The target was the beta-barrel protein YwiB, with this sequence: MPDKRSVTVSFQSWQQEGAQQSILSGELYKLRSGWTLIYREPPDENGIETINTLFVHENEIRLRRRGTIFLEQSFREGATLPGKMETPYGSHDVEALTSLLEIELSDSGGVIEWKYDLLMQDQEVGSFHVRLDIQEEQAG

The starting design was a minibinder of 80 residues: MDLKYVRVTILEVLSKVMKIGDDEFMALLLKILKAVSDARKDPSKEKNVREDVKEAREYAEANNYPELAEELRELERKIN

The predicted pose of the binder on its target:
Amino acid sequence: MPDKRSVTVSFQSWQQEGAQQSILSGELYKLRSGWTLIYREPPDENGIETINTLFVHENEIRLRRRGTIFLEQSFREGATLPGKMETPYGSHDVEALTSLLEIELSDSGGVIEWKYDLLMQDQEVGSFHVRLDIQEEQAG
Amino acid sequence: MDLKYVRVTILEVLSKVMKIGDDEFMALLLKILKAVSDARKDPSKEKNVREDVKEAREYAEANNYPELAEELRELERKIN
């Protein structure tokens, strides 16, 4: 039985032009072999909410992002792993080469941080550095 | 139509749009990549590439991406 906790997710992203930060609401689920984190971004101008589901294991995370674009991508430090982007117009293969993955979680939260290069059709289309600070919300 | 040139150009534009973070623009660029893939299999579908490039350029103009709009306009000139 998953043990569900409400959490606050401090999302930090570093790109070539500097850092961005957002405070998001989410849920953290303890599983037998890891965690699942769900966190939500506010609706865009078309009313579309982006829901992120992060499946967390000892040395690997898998991000499933559902919104205007669907993305499913796994990350493991030192590895290039396949992923998929989908739009209403079709699906596209991607790959992520992960140079950093740090996971420090307990039942009350913690930190997940990773850096990766994203490739499409063997061409680098971006470099990303993401950190999630996860903190259990107080009851009520 | 030089479909390889279109693909390379659109991947370069996509890289810039990913830094911006405009998912709707990304979806339009990905639509072009799909149209290119289809046109490689069926040349009668090259008109879809032209239509999709035009749509992306119009989006860039409407959303104040003037440099990306010019890149897409130049692509339009080369494939029309």
């Amino acid at each position: 039985m998953p043990d569900k906790r409400s959490v606050t997710v401090s999302f930090q992203s570093w790109q070539q032009e500097g850092a961005q930060q957002s405070i998001l609401s989410g849920e953290l689920y303890k599983l037998r072999s890891g965690w699942t984190l769900i966190y939500r971004e506010p609706p865009d101008e078309n009313g579309i909410e982006t829901i992120n589901t992060l499946f967390v294991h000892e040395n690997e995370i898998r991000l499933r992002r559902r919104g205007t674009i669907f993305l499913e991508q796994s990350f493991r430090e030192g590895a290039t792993l396949p992923g998929k982007m989908e739009t209403p117009y079709g699906s596209h293969d991607v790959e992520a080469l992960t140079s950093l993955l740090e996971i420090e979680l307990s039942d009350s939260g913690g930190v997940i941080e990773w850096k990766y290069d994203l490739l499409m059709q063997d061409q680098e289309v971006g470099s990303f550095h993401v950190r999630l600070d996860i903190q259990e919300e107080q009851a009520g | 139509m030089d479909l390889k040139y279109v693909r390379v150009t659109i991947l370069e534009v996509l890289s810039k749009v990913m830094k911006i973070g405009d998912d709707e623009f990304m979806a339009l660029l990905l639509k072009i990549l799909k149209a290119v893939s289809d046109a490689r299999k069926d040349p009668s579908k090259e008109k879809n590439v032209r239509e999709d490039v035009k749509e992306a350029r119009e989006y860039a103009e409407a959303n104040n991406y003037p440099e990306l709009a010019e890149e897409l306009r130049e692509l339009e000139r080369k494939i029309n």

The site lay mostly on strands, where the target offered the hydrophobic M85, L118, M120, V125 and F128 alongside T87, H92 and Q123. Its loops added T68, I69, Y89 and Q121. The binder faced this surface with R7, L11, L14, S15 and M18 from its first helix, and D23, M26, A27, L30 and K31 from its second. Every structure and every effect on binding here was computed, and none was measured. Each trial was built on and compared with the best design so far, which we will call the incumbent.

We begin with M18L, in the first helix, where the methionine lay against the target's M85, L118 and V125. The variant ranked about the same and was not kept. Leucine touched the target's V125 and F128, and the binder's L14 gained V125, so one set of hydrophobic contacts seems to have replaced another of similar worth.

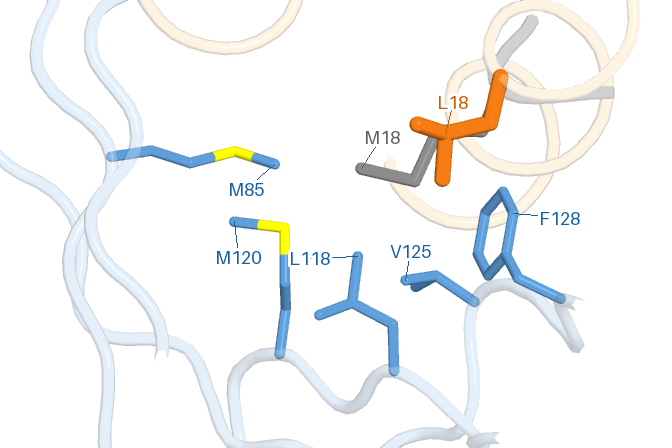
M18L, with the old side chain in gray, the new one in orange, and the target's M85, L118, M120, V125 and F128 in blue. Throughout, dashed lines are the polar contacts of just the one model drawn; the text follows the consensus of the predictions, so the two can differ.

Trial 2, L30Y, changed a leucine in the second helix that rested on the target's T87, H92 and M120 and made a backbone hydrogen bond to H92. The design ranked far worse. No reliable binding arrangement emerged, perhaps because a tyrosine ring was too bulky for the space among those residues.

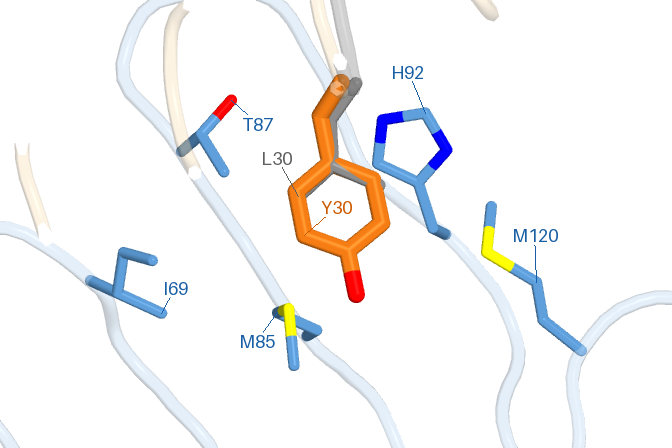
L30Y beside the target's M85, T87, H92 and M120.

Next came S15M. The binder's serine touched the target's V125 and hydrogen-bonded to its backbone. Predicted affinity fell sharply, and the binder could not be placed with confidence. A small hydroxyl group can approach a strand's backbone closely, whereas methionine probably gave up that bond and crowded the strand as well.

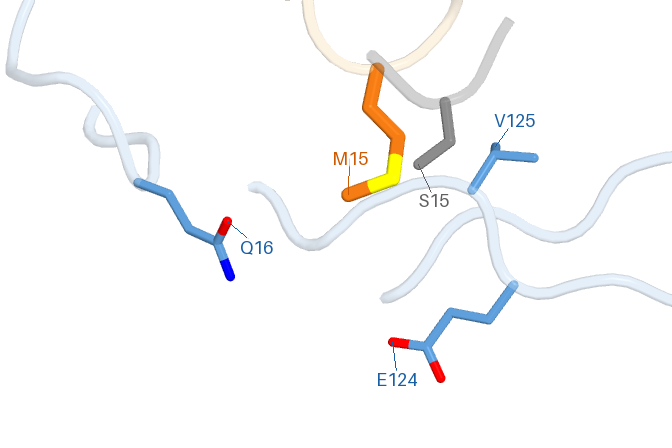
S15M near the target's Q16, E124 and V125.

Trial 4 paired L11Q with M18S. The leucine had contacted the target's M120, Q121 and Q123, and the methionine its M85, L118 and V125. The pair was computed to be strongly unfavorable, leaving no dependable complex. Polar replacements plausibly stripped the first helix of much of its hydrophobic face, though their separate effects were unknown.

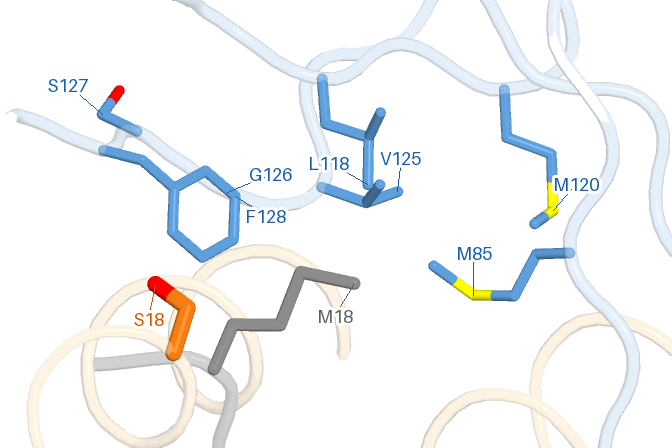
M18S among the target's M85, L118, V125 and F128.

In trial 5, R7K replaced an arginine that leaned on the target's Q121 and hydrogen-bonded to it. The ranking hardly moved, and the starting design stayed on. Lysine kept the contact without the hydrogen bond, which suggests that this bond contributed little.

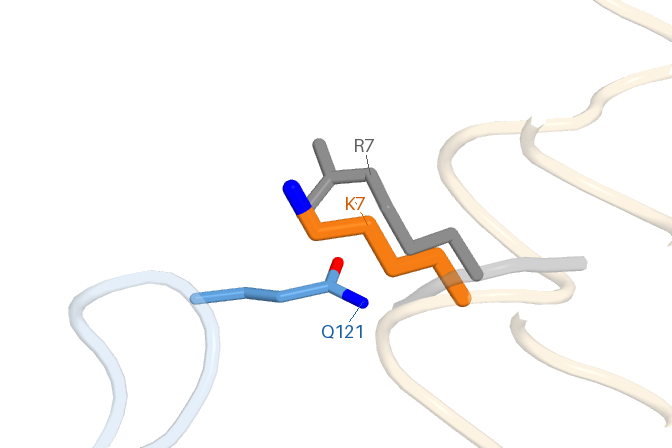
R7K next to the target's Q121.

Trial 6 was K31L, at a lysine lying against the target's loop residue Y89. The modelled interface deteriorated badly, with no trustworthy placement of the binder. Lysine can lay its flexible chain along a ring while keeping its charge in water, and a branched, uncharged leucine may have been unable to fill that role.

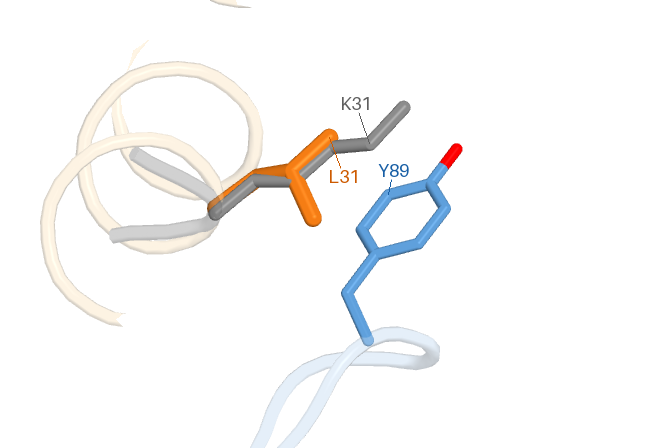
K31L beside the target's Y89.

One turn along that helix, K34L changed a lysine that only grazed the target's Y89 and H92. This design ranked far better and became the incumbent. Leucine settled against the target's Y89, G90 and H92, although the binder's L30 lost its backbone hydrogen bond to H92. The likely gain was a compact hydrophobic group covering the aromatic rings and the glycine between them.

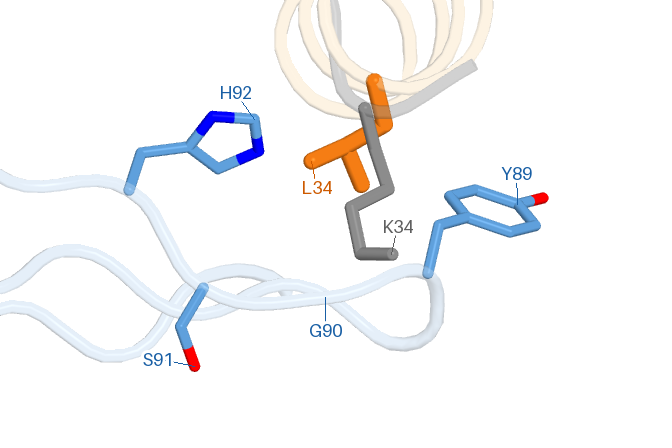
K34L with the target's Y89, G90, S91 and H92.

Trial 8 combined V8T and L33I, at binder residues that just brushed the target's Q123 and Q121, respectively. The variant ranked lower. Both new residues remained marginal contacts, while the binder's M18 lost the target's M85. Threonine and isoleucine branch near the backbone and might have disturbed the helices, but the contacts singled out neither edit.

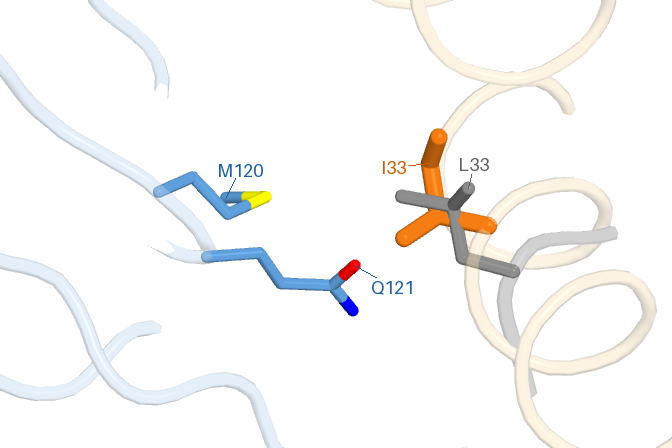
L33I near the target's M120 and Q121.

Then came D23I. This aspartate had formed a salt bridge with the target's R65 in the starting design, though in the incumbent it simply touched the target's T68 and I69. Predicted affinity fell steeply. Isoleucine kept those neighbors, but the binder's M18 and L30 both lost the target's M85. Removing a negative charge near R65 may have mattered, as may the looser packing elsewhere.

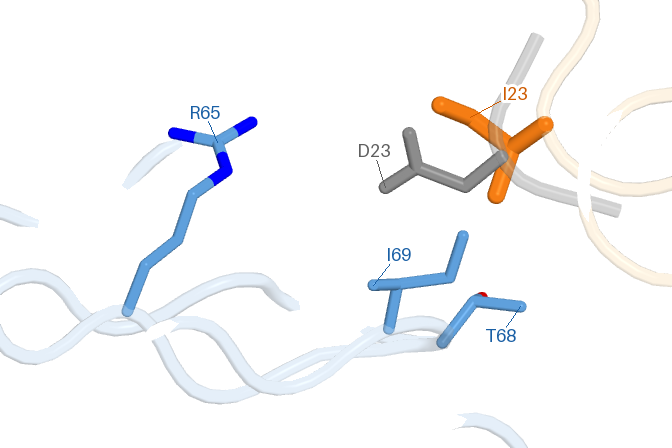
D23I alongside the target's R65, T68 and I69.

Trial 10, L34Y, replaced the leucine that covered the target's Y89, G90 and H92. It ranked far below the incumbent and yielded no convincing complex. Given the earlier result with lysine, this spot seemed to suit a medium-sized hydrophobic side chain, with tyrosine probably too long and rigid.

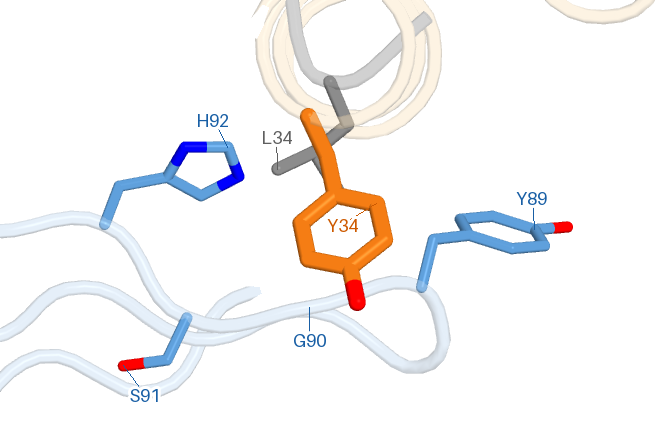
L34Y beside the target's Y89, G90 and H92.

In trial 11, V8Y altered a valine at the fringe of the target's Q123. The edit was computed to be roughly neutral and was not carried forward. Tyrosine also only skimmed Q123, so its ring presumably found little to hold. The binder's R7 regained a hydrogen bond to the target's Q121, again with little apparent effect.

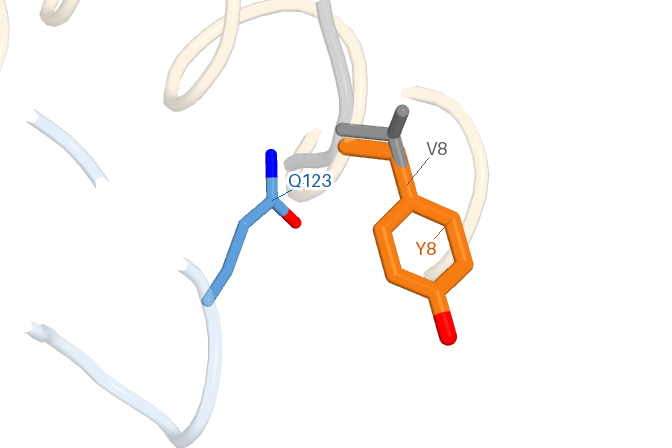
V8Y near the target's Q123.

Trial 12 was L30K, at a leucine that by then touched the target's M85, T87, H92 and M120. The modelled interface deteriorated severely, and the binder's position became uncertain. Lysine would have brought a charge into a largely nonpolar contact with no acidic partner among those residues, a likely reason for the loss.

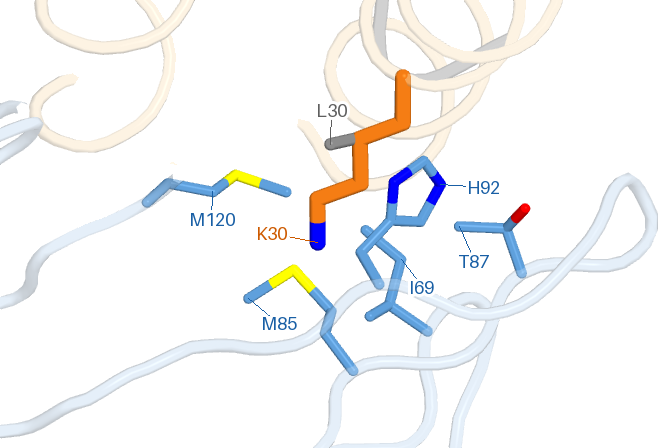
L30K, laid onto the earlier design's pose, with the target's M85, T87, H92 and M120.

With L11Y, trial 13 changed a leucine resting on the target's M120 and Q123. The design ranked worse. Tyrosine kept Q123 and reached the target's V125 but left M120, while the binder's L30 lost the target's M85. Leucine against methionine was apparently a better fit than anything the larger ring provided.

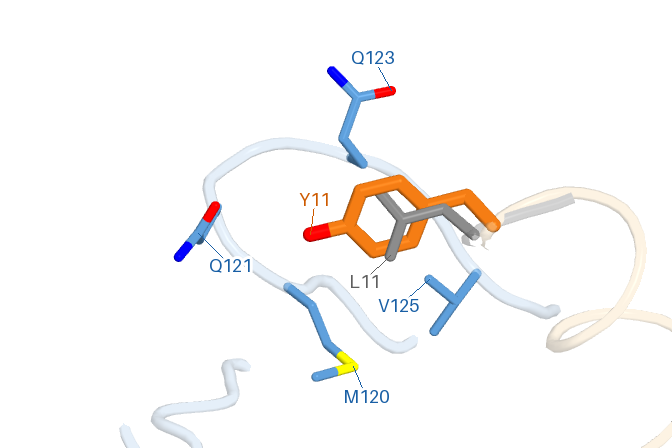
L11Y among the target's M120, Q121, Q123 and V125.

Trial 14 made the edit A27V in the second helix, where alanine touched the target's T87. Predicted affinity rose, and A27V joined K34L in the incumbent. Valine retained T87 and reached the target's I69 and Y89, while the binder's L11 regained the target's Q121. The added methyl groups probably filled spare room between the target's loops.

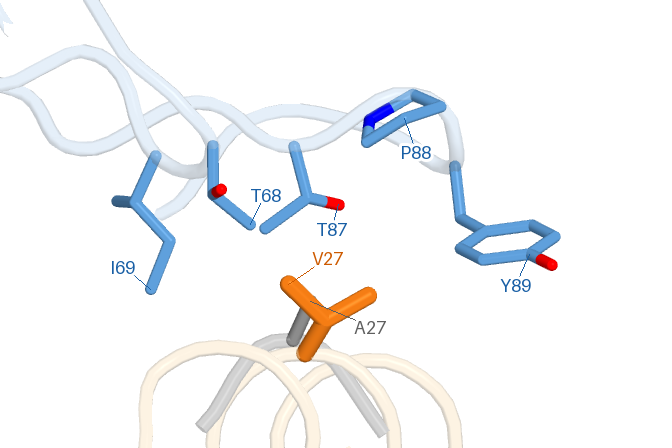
A27V with the target's I69, T87, P88 and Y89.

Trial 15, K31F, returned to the lysine lying on the target's Y89. It was computed to be highly unfavorable. The binder adopted a different pose, with phenylalanine against the target's T53 and R64 instead. Since leucine had also fared poorly here, lysine's charge or flexibility may have helped define how the binder sat.

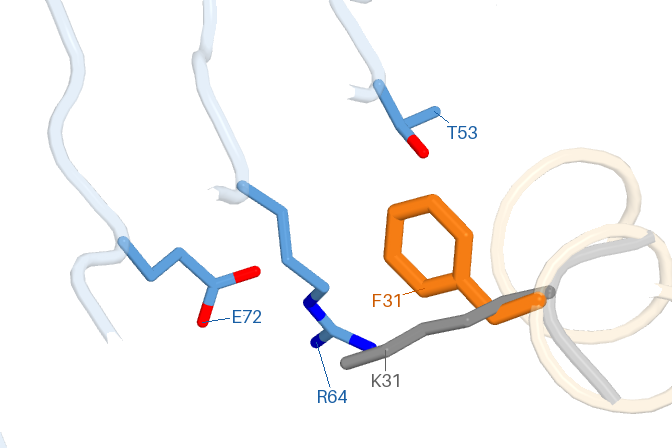
K31F, with the old binder laid onto the new pose, near the target's T53, R64 and E72.

Trial 16 combined K4E with M18L. The lysine had no consistent target contact, and the methionine touched the target's L118 and V125. The modelled interface improved, and both edits entered the incumbent. Glutamate found no steady partner either, while leucine met the target's V125 and F128, and the binder's L14 gained V125. M18L alone had made similar contacts without benefit in the starting design, so the gain could have come from the charge change, the intervening edits or their combination.

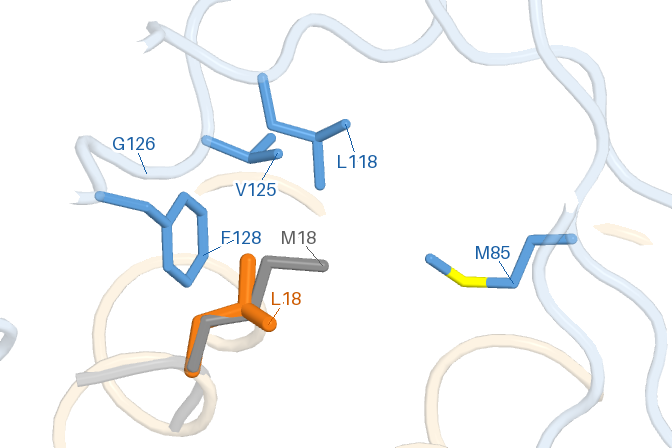
M18L beside the target's M85, L118, V125 and F128.

In trial 17, L33Y came with L34T. The binder's L33 had lightly brushed the target's H92, M120 and Q121, while L34 sat against the target's Y89, G90 and H92. The pair ranked much lower. Tyrosine contacted M120 and hydrogen-bonded to Q121, but the binder's R7 lost its hold on Q121, and threonine scarcely reached Y89 and H92. Losing the leucine's packing was a plausible cause, although the edits were not tested separately.

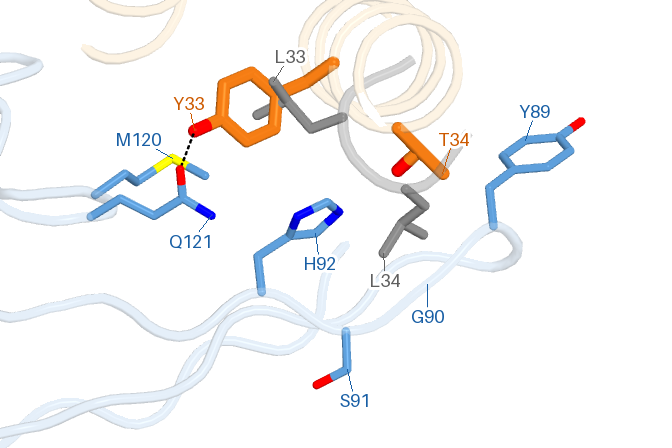
L33Y and L34T with the target's Y89, G90, H92, M120 and Q121.

Trial 18 joined L18M to L30G. The former leucine touched the target's V125 and F128, and the latter its T87, H92 and M120. Predicted affinity fell a long way, and the binder shifted. Methionine kept its predecessor's partners and added the target's L118, while glycine made only faint contact with H92. Glycine removes side-chain packing and tends to weaken helices, making it the likelier cause, though this trial did not isolate it.

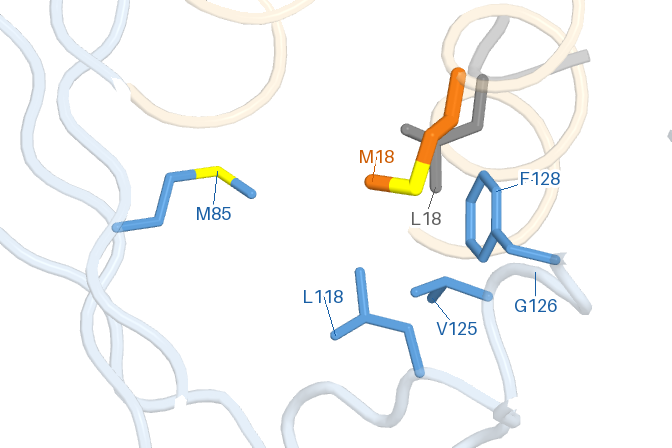
L18M among the target's M85, L118, V125 and F128.

The best design overall was therefore that of trial 16, carrying K4E, M18L, A27V and K34L. It ranked far better than the start, and its interface was predicted with confidence. Its sequence was: MDLEYVRVTILEVLSKVLKIGDDEFMVLLLKILLAVSDARKDPSKEKNVREDVKEAREYAEANNYPELAEELRELERKIN

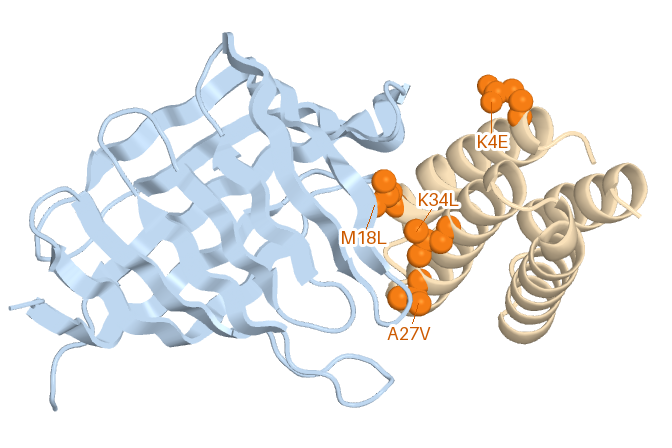
The whole final complex, with the target in pale blue, the binder in pale orange, and side chains that differ from the start as orange spheres.

So what did this target want from a binder? On the second helix, the predictions favored a row of moderately sized hydrophobic side chains: V27 against the target's I69, T87 and Y89, L30 against its T87, H92 and M120, and L34 against its Y89, G90 and H92. Beside that row, they favored keeping the binder's charged D23 and K31.

On the first helix, they favored L11 on the target's M120, a small hydrogen-bonding S15 at the backbone of the target's V125, and leucine or methionine at position 18, with leucine accompanied by E4 in the best design. Binder positions 7 and 8 were more forgiving, accepting lysine and tyrosine, respectively. The best model also had hydrogen bonds from the binder's K19 backbone to the target's Q16 and from the binder's E24 to the target's N46, though no trial tested them.

The predictions argued against tyrosine at binder positions 11, 30 and 34, methionine at 15, lysine at 30, and the hydrophobic replacements tried at 23 and 31. Paired edits that put polar residues or glycine into the hydrophobic face also fared poorly. Overall, they favored nonpolar side chains sized to the available space, with the polar and charged residues at 15, 23 and 31 left in place.